Substitutions in a nanobody designed against a bacterial glutaredoxin domain-containing protein

The target was a bacterial glutaredoxin domain-containing protein, represented by this sequence: MTQSSETTVTIYTHPDCAYSSAAKMDYRHRGVSFVEIDVSKERDKIDDLLSLTGGERVTPVIVENGEATIGFKGGN

The starting design was a nanobody of 121 residues: EVQLVESGGGVVQPGGSLRLSCAASGFPFSFYVMSWVRQAPGKGPEWVSSINPRSSQILYADSVKGRFTISRDNSKNTLYLQMNSLRPEDTALYYCARDSSSSEPTSDDYSSQGTLVTVSS

Here is the predicted structure of the unmutated complex.
Amino acid sequence: MTQSSETTVTIYTHPDCAYSSAAKMDYRHRGVSFVEIDVSKERDKIDDLLSLTGGERVTPVIVENGEATIGFKGGN
Amino acid sequence: EVQLVESGGGVVQPGGSLRLSCAASGFPFSFYVMSWVRQAPGKGPEWVSSINPRSSQILYADSVKGRFTISRDNSKNTLYLQMNSLRPEDTALYYCARDSSSSEPTSDDYSSQGTLVTVSS
Repeated sequence: MTQSSETTVTIYTHPDCAYSSAAKMDYRHRGVSFVEIDVSKERDKIDDLLSLTGGERVTPVIVENGEATIGFKGGN
Repeated sequence: EVQLVESGGGVVQPGGSLRLSCAASGFPFSFYVMSWVRQAPGKGPEWVSSINPRSSQILYADSVKGRFTISRDNSKNTLYLQMNSLRPEDTALYYCARDSSSSEPTSDDYSSQGTLVTVSS
């Protein structure tokens, strides 16, 4: 189902992270478009990730409406 | 060619158990996070469970936590879902999915068939 959104959702992910995969599936199944930043491939984005988490290399980090949420369903 | 083939569905009474399998081929199964997804009649898809390559991260939807167990055997390229204490609301078409590298899944990321689980007295 298509959901109109005025904001871009960005999800920072890692291919070995089950919580990242589950987050992508949740947004996909709700019909919300997002941009994936796979930090294993886009290594130059790790500094952005660390800025969002306060220094921790954890995934997922979901940036929505200018706010970052660390983790998905209580895990990272 | 990527293939995901489910089996193990059937008709079972409430409180019963079923074990689903998903046989994978055509890609390096051991590198991917794998998931189970279900779709009840007239409803949208619902994520059920995910497991990472090493089985060190496993998560479940709240509706199945404590009743379902996801596992994988990377030597057999097979994903499993043990479903215990089944309830009528678990009735759905169950299919497996591999992690997508983009925000939009392709036909390669999801099975086209699924296996039907019906929980009914």

Residues were numbered sequentially along each chain, without an antibody numbering scheme. The starting design sat against a helical stretch of the target from Ala18 to His29 and against Asp16 in the preceding loop. Binder residues Val33, Ser35, Trp47 and Leu59 covered a largely nonpolar face formed by target Ala18, Tyr19, Ser21, Ala22 and Met25. Around it, binder Asn52 and Gln57 made hydrogen bonds to the target backbone, and binder Asp99 formed a salt bridge with target Lys24.

All structures were predicted, and every judgment of binding was computed from them rather than measured. Each mutant was built on, and compared with, the best design up to that point, here called the template.

Carrying S35Y, the nanobody was predicted to be a far weaker binder than the starting template. Binder Ser35 had rested against target Met25, whereas the mutant could not be placed on the target with confidence. Tyrosine is much larger than serine and may not have fitted the interface as it was then arranged, although without a reliable pose this remained an inference. The template was unchanged.

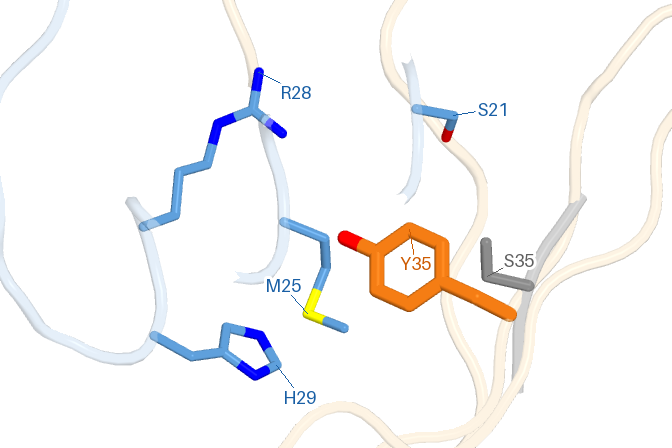
S35Y near target Ser21, Met25, Arg28 and His29, with the old side chain in gray, the new one in orange and the target's residues in blue. Here and below, any dashes link polar atoms that lie close in one sampled model; the discussion ignores those that don't recur across predictions.

The Y110S mutant's predicted affinity for the target increased. Binder Tyr110, at the end of the third complementarity-determining region (CDR3), had made a hydrogen bond to target His29, and the serine made no lasting contact. The loss of a bond did not explain the gain, but removing the bulky ring may have let CDR3 settle more favorably. This mutant became the template.

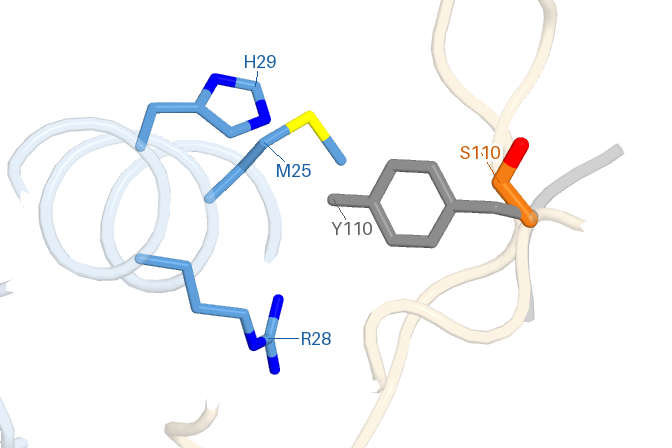
Y110S, shown with target Met25, Arg28 and His29.

With V33T and S103Y together, computed affinity was greatly diminished relative to the template. Binder Val33, in CDR1, had lain against target Ala18 and Ser21, while binder Ser103, in CDR3, had touched target Phe34 and bonded to its backbone. No dependable pose emerged for the mutant. Threonine resembles valine in shape but replaces a methyl group with a hydroxyl, which is costly to bury without a partner. This mutant alone could not show which substitution was responsible, and it was not carried forward.

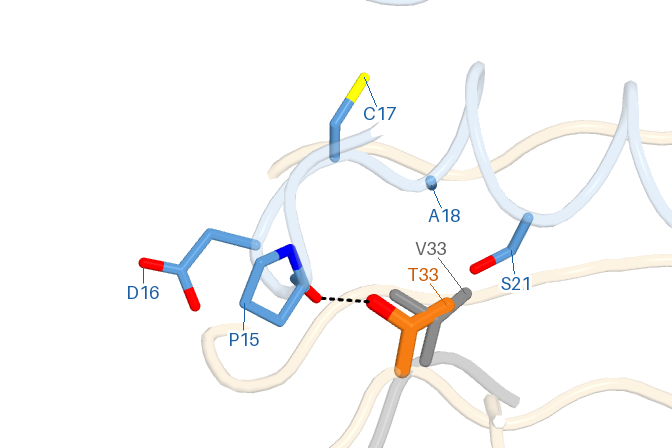
V33T, shown with target Pro15, Asp16, Cys17, Ala18 and Ser21.

S103Y on its own was a gain for predicted binding. In place of the serine's contact with target Phe34, binder Tyr103 made hydrogen bonds to the backbone of target Glu36 and Asp38 and to the side chain of Glu42, and it packed against all three and Lys41. Binder Ser102 lost a backbone hydrogen bond to target Arg28, but the tyrosine's reach along the target strand and into the next loop apparently outweighed this. The mutant became the template. The result also implicated V33T in the preceding loss, at least in the presence of Tyr103.

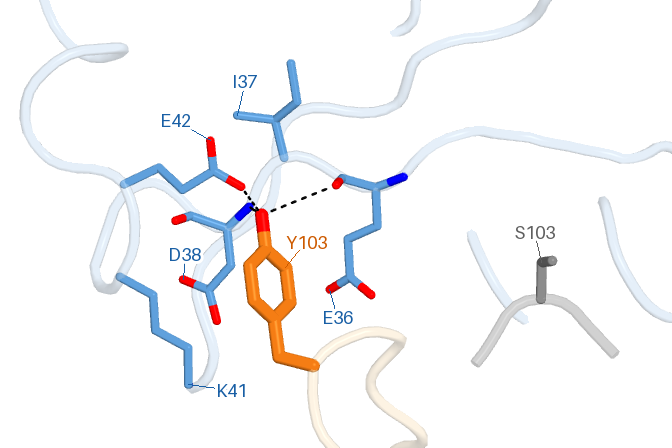
S103Y beside target Glu36, Ile37, Asp38, Lys41 and Glu42, with the old binder laid onto the new pose.

The mutant combining L59D and Y103F showed much poorer predicted binding. The nanobody shifted on the target. Binder Leu59 had packed against target Ala18 and Tyr19, whereas Asp59 formed a salt bridge with target Lys73. Binder Phe103 left the tyrosine's site for target His14, Val39, Leu49, Arg57, Val58 and Thr59, making a backbone hydrogen bond with Arg57, and binder Val33, Pro45 and Ser100 each lost a contact with the helix. Either a charge on a nonpolar patch or the missing hydroxyl could have unsettled the pose. Neither substitution was kept.

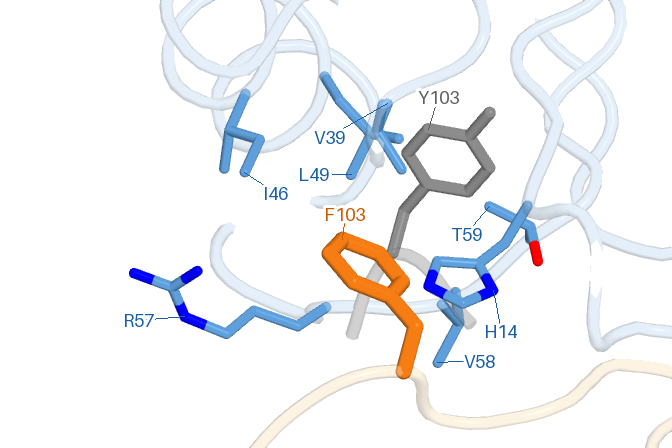
Y103F among target His14, Val39, Leu49, Arg57, Val58 and Thr59, with the old binder laid onto the new pose.

Carrying I58M, the nanobody was expected to bind about as well as the template. Neither isoleucine nor methionine at this position, just after CDR2, made steady contact with the target, which probably explained the tolerance. Elsewhere, binder Val37 gained packing against target Met25, and binder Ser100 lost a backbone hydrogen bond to target Arg28. The template retained Ile58.

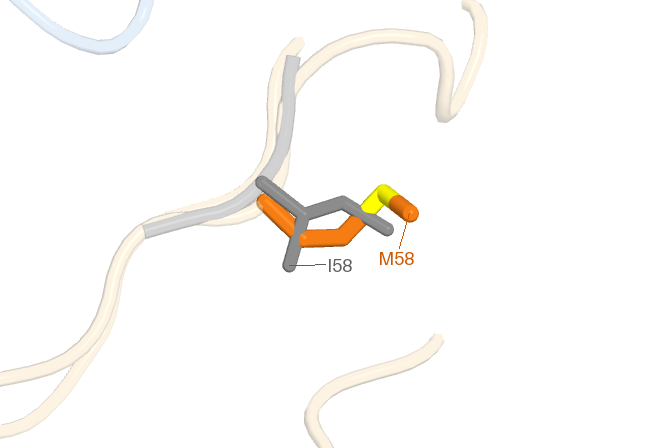
I58M, with no target residue close enough to be drawn.

The predicted affinity of the mutant bearing P28S and S35Y increased. Binder position 28, in CDR1, did not engage the target as either proline or serine, and binder Tyr35 packed against target Met25 as the serine had. Binder Arg54 gained packing against target Asp16, and binder Gln57 gained a hydrogen bond to the backbone of target Asn76. Meanwhile, binder Pro45 and Trp47 lost their contacts with target His29 and Ala22, respectively. Aromatic rings often pair well with methionine, yet S35Y had been strongly unfavorable in the starting design. Its effect may have depended on P28S or on the CDR3 substitutions acquired since, and neither new substitution could be credited alone. Both entered the template.

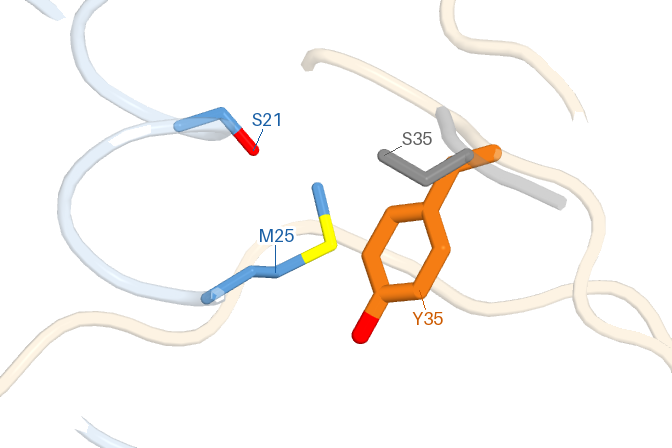
S35Y, shown with target Ser21 and Met25.

With N52Y and Y103N, modelled affinity fell far below that of the template. Binder Asn52 had bonded to the backbone of target Asp16, and binder Tyr103 had held the region from target Glu36 to Glu42. The mutant had no convincing placement. Added bulk at the first position and lost reach at the second could each have removed an anchor, and the pair was discarded.

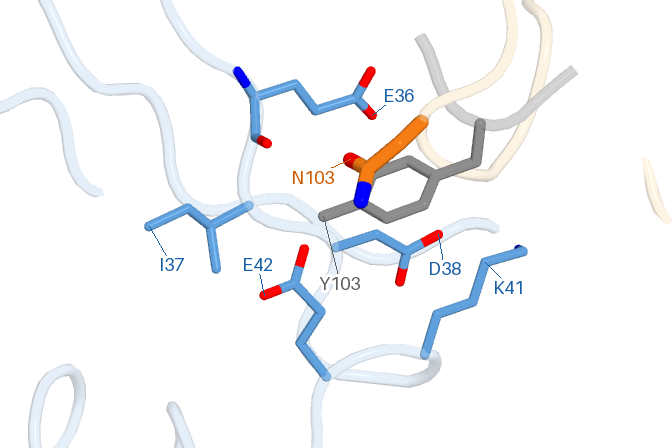
Y103N near target Glu36, Ile37, Asp38, Lys41 and Glu42, with the mutant laid onto the earlier design's pose.

P53E was a large loss for predicted binding. Binder Pro53, in CDR2, had sat against target Asp16, and no trustworthy complex was obtained with glutamate in its place. Two neighboring carboxylates would tend to repel, and the loop may also have depended on proline's restricted backbone. The proline was retained.

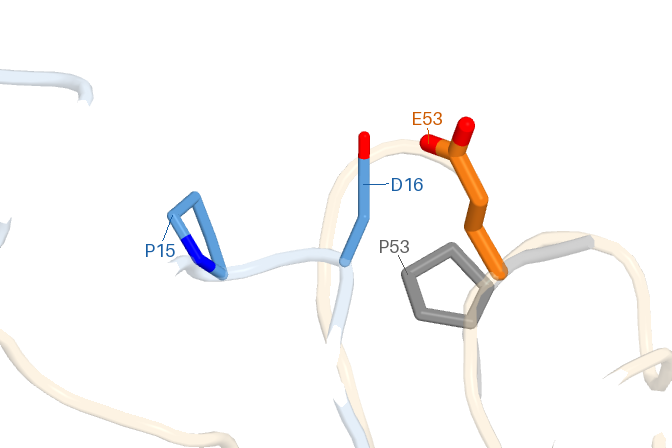
P53E, shown with target Pro15 and Asp16.

The F31Y mutant showed essentially unchanged binding in the predictions. Binder Phe31, in CDR1, only grazed target Pro15, and tyrosine did the same. At the rim of the interface the added hydroxyl appeared to have little to gain or disturb, and the template stayed as it was.

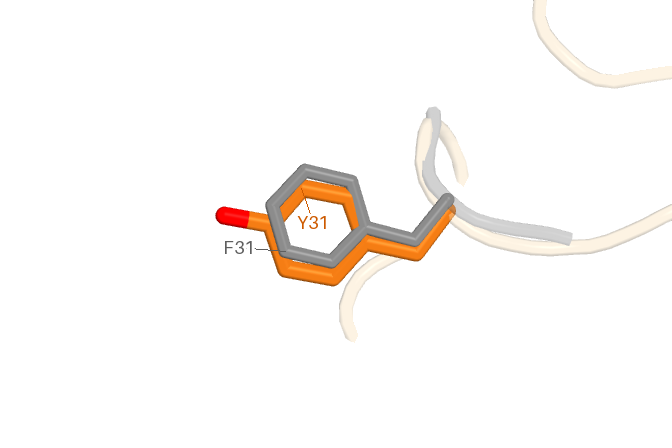
F31Y, with no target residue near enough to appear.

Carrying P53N, the nanobody was predicted to be a far weaker binder than the template. Binder Asn53 still touched target Asp16, as binder Val33 now did too, but binder Arg54 no longer packed against that residue, and binder Gln57 lost its bond to target Asn76. Because asparagine is neutral, charge repulsion could not account for both results at position 53. A more consistent inference was that proline held CDR2 in a shape that positioned its neighbors. The substitution was not kept.

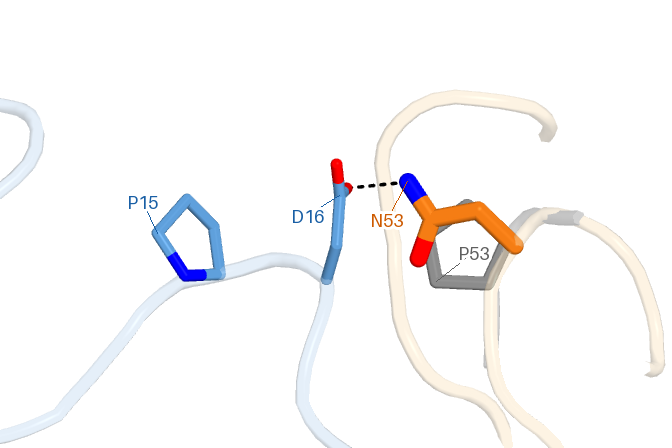
P53N, shown with target Pro15 and Asp16.

The computed affinity of the mutant bearing R54Y and Q57V decreased sharply. Binder Arg54 had formed a salt bridge with target Asp16, while binder Gln57 had bonded to the backbone of target Ala18 and Asn76 and packed against Tyr19. The mutant's position on the target was left uncertain. Tyrosine lacks the positive charge and valine has no side-chain hydrogen-bonding group, so either change could have contributed. Neither was carried forward.

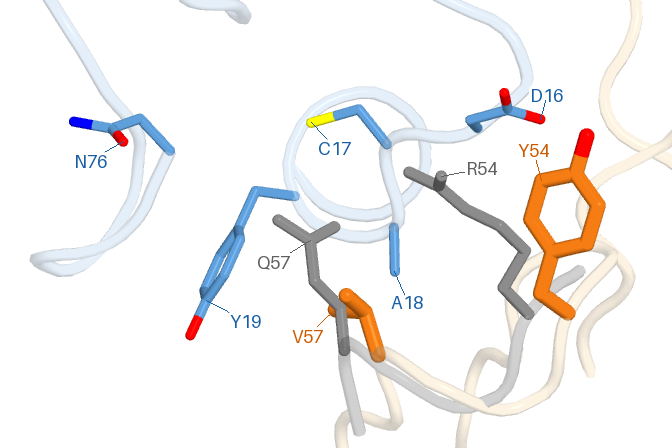
R54Y and Q57V, shown with target Asp16, Cys17, Ala18, Tyr19 and Asn76.

With Y35S and R54N, predicted affinity was diminished relative to the template. The restored binder Ser35 still met target Met25, but binder Asn54, shorter than arginine and uncharged, lost both the packing and the salt bridge with target Asp16. Binder Pro45 and Trp47 regained target His29 and Ala22, and binder Gln57 lost its bond to target Asn76. This reversed the rearrangement seen when Ser28 and Tyr35 arrived, although the cost could not be divided between the two substitutions. The template was retained.

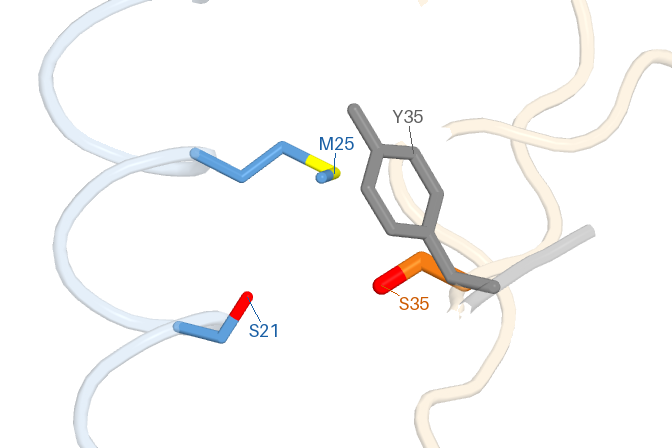
Y35S, shown with target Ser21 and Met25.

F31L with Y35L was a large loss for modelled binding. Binder Leu31 merely brushed target Pro15 and Asp16, and binder Leu35 kept the contact with target Met25. Binder Pro45 gained a backbone hydrogen bond to target His29, and binder Trp47 regained target Ala22. However, the packing of binder Arg54 on target Asp16 and the bond from binder Gln57 to target Asn76 were both lost. The resemblance to the previous mutant suggested that Tyr35 helped set how the nanobody sat on the helix, though an effect of F31L could not be excluded. Both substitutions were dropped.

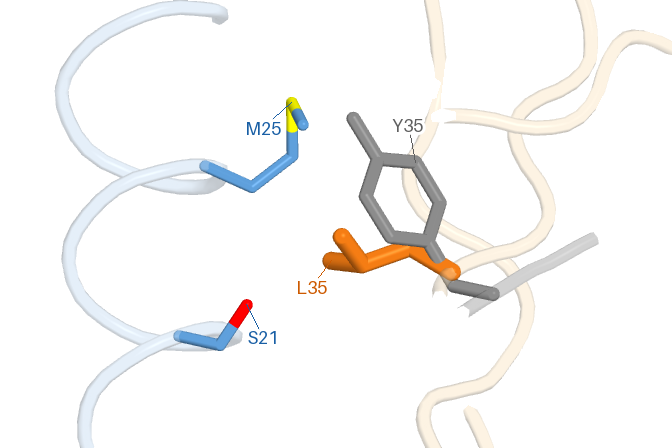
Y35L, shown with target Ser21 and Met25.

The Y103S mutant showed far poorer predicted binding. Returning this binder position to serine removed the ring and hydroxyl that had stretched across target Glu36, Asp38, Lys41 and Glu42, and the nanobody could no longer be placed reliably. As a single substitution, this supported the view that Tyr103 was a principal anchor, and the tyrosine stayed.

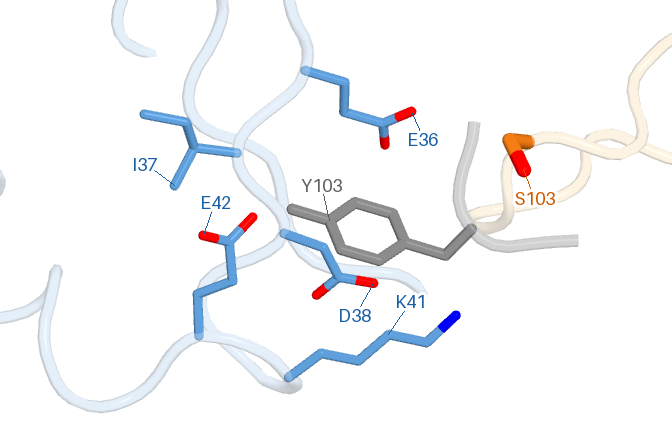
Y103S, shown with target Glu36, Ile37, Asp38, Lys41 and Glu42.

Carrying L59I, the nanobody was expected to bind much more weakly than the template. Binder Ile59 packed against target Ala18 and Tyr19 as leucine had, and binder Trp47 gained contact with target Ala22. Yet target Asp16 lost its hydrogen bond with binder Asn52 and both its packing and its salt bridge with binder Arg54. Isoleucine branches closer to the backbone than leucine, and this difference in shape may have displaced CDR2. Leu59 was retained.

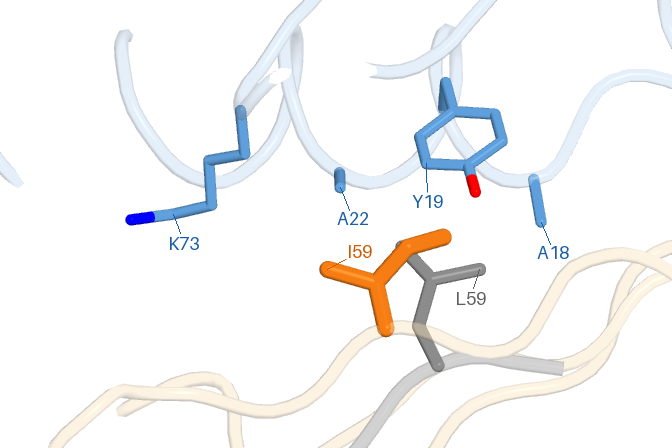
L59I, shown with target Ala18, Tyr19, Ala22 and Lys73.

The S100G mutant's predicted affinity decreased greatly. Binder Ser100 had bonded through its backbone to target Lys24 and Arg28, and the mutant yielded no well-defined complex. Glycine keeps those backbone groups, so the contacts alone did not explain the result. Its greater flexibility may have loosened the CDR3 conformation that presented them. The substitution was not adopted.

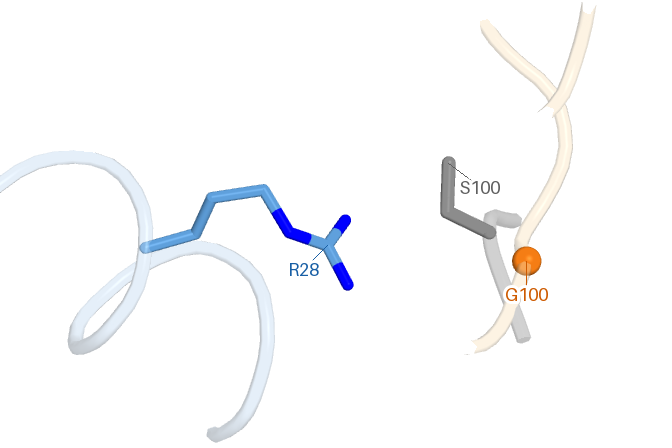
S100G, shown with target Arg28.

The best design overall carried P28S, S35Y, S103Y and Y110S. It had a confidently modelled interface and was predicted to bind far better than the starting nanobody.

Its sequence was: EVQLVESGGGVVQPGGSLRLSCAASGFSFSFYVMYWVRQAPGKGPEWVSSINPRSSQILYADSVKGRFTISRDNSKNTLYLQMNSLRPEDTALYYCARDSSSYEPTSDDSSSQGTLVTVSS

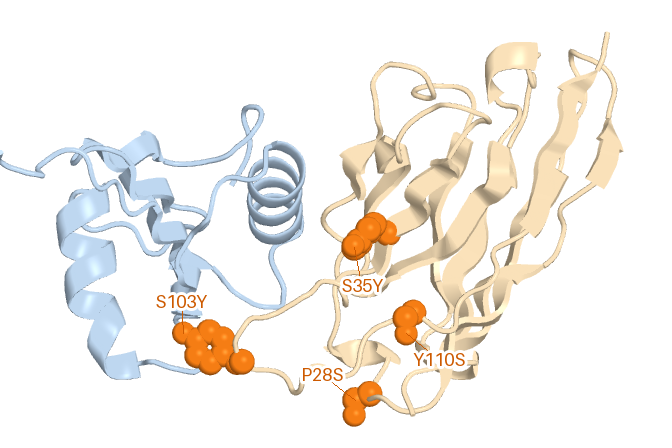
The whole final complex, with the target in pale blue, the binder in pale orange and the side chains that differ from the start as orange spheres.

Taken together, the predictions favored a binder that covered the target helix with mostly nonpolar side chains and was anchored on either side of it. In the middle, binder Val33 and Leu59 fitted against target Ala18, Tyr19 and Ser21, and the aromatic binder residues Tyr35 and Trp47 lay on target Met25. Tyr35 was favored only in a background that also held Ser28, Tyr103 and Ser110. On one side, target Asp16 was met by a hydrogen-bonding Asn52, a rigid Pro53 and a positive Arg54 from the binder, with binder Gln57 bonding to the target backbone nearby. On the other, binder Asp99 and the backbone of Ser100 engaged target Lys24, the latter also reaching Arg28, while binder Ser102 bonded to target Glu36. The clearest preference was for tyrosine at binder position 103, which combined packing and hydrogen bonds between target Glu36 and Glu42.

The predictions disfavored shortening binder Tyr103, replacing Pro53, introducing glycine at position 100, and combinations that removed the polar contacts of CDR2. Even conservative substitutions against the helix, namely threonine at binder position 33 and isoleucine at 59, were poorly tolerated. Conservative changes at the peripheral positions 31 and 58 made little predicted difference, and at position 110 a small serine was preferred to a tyrosine that bonded to the target.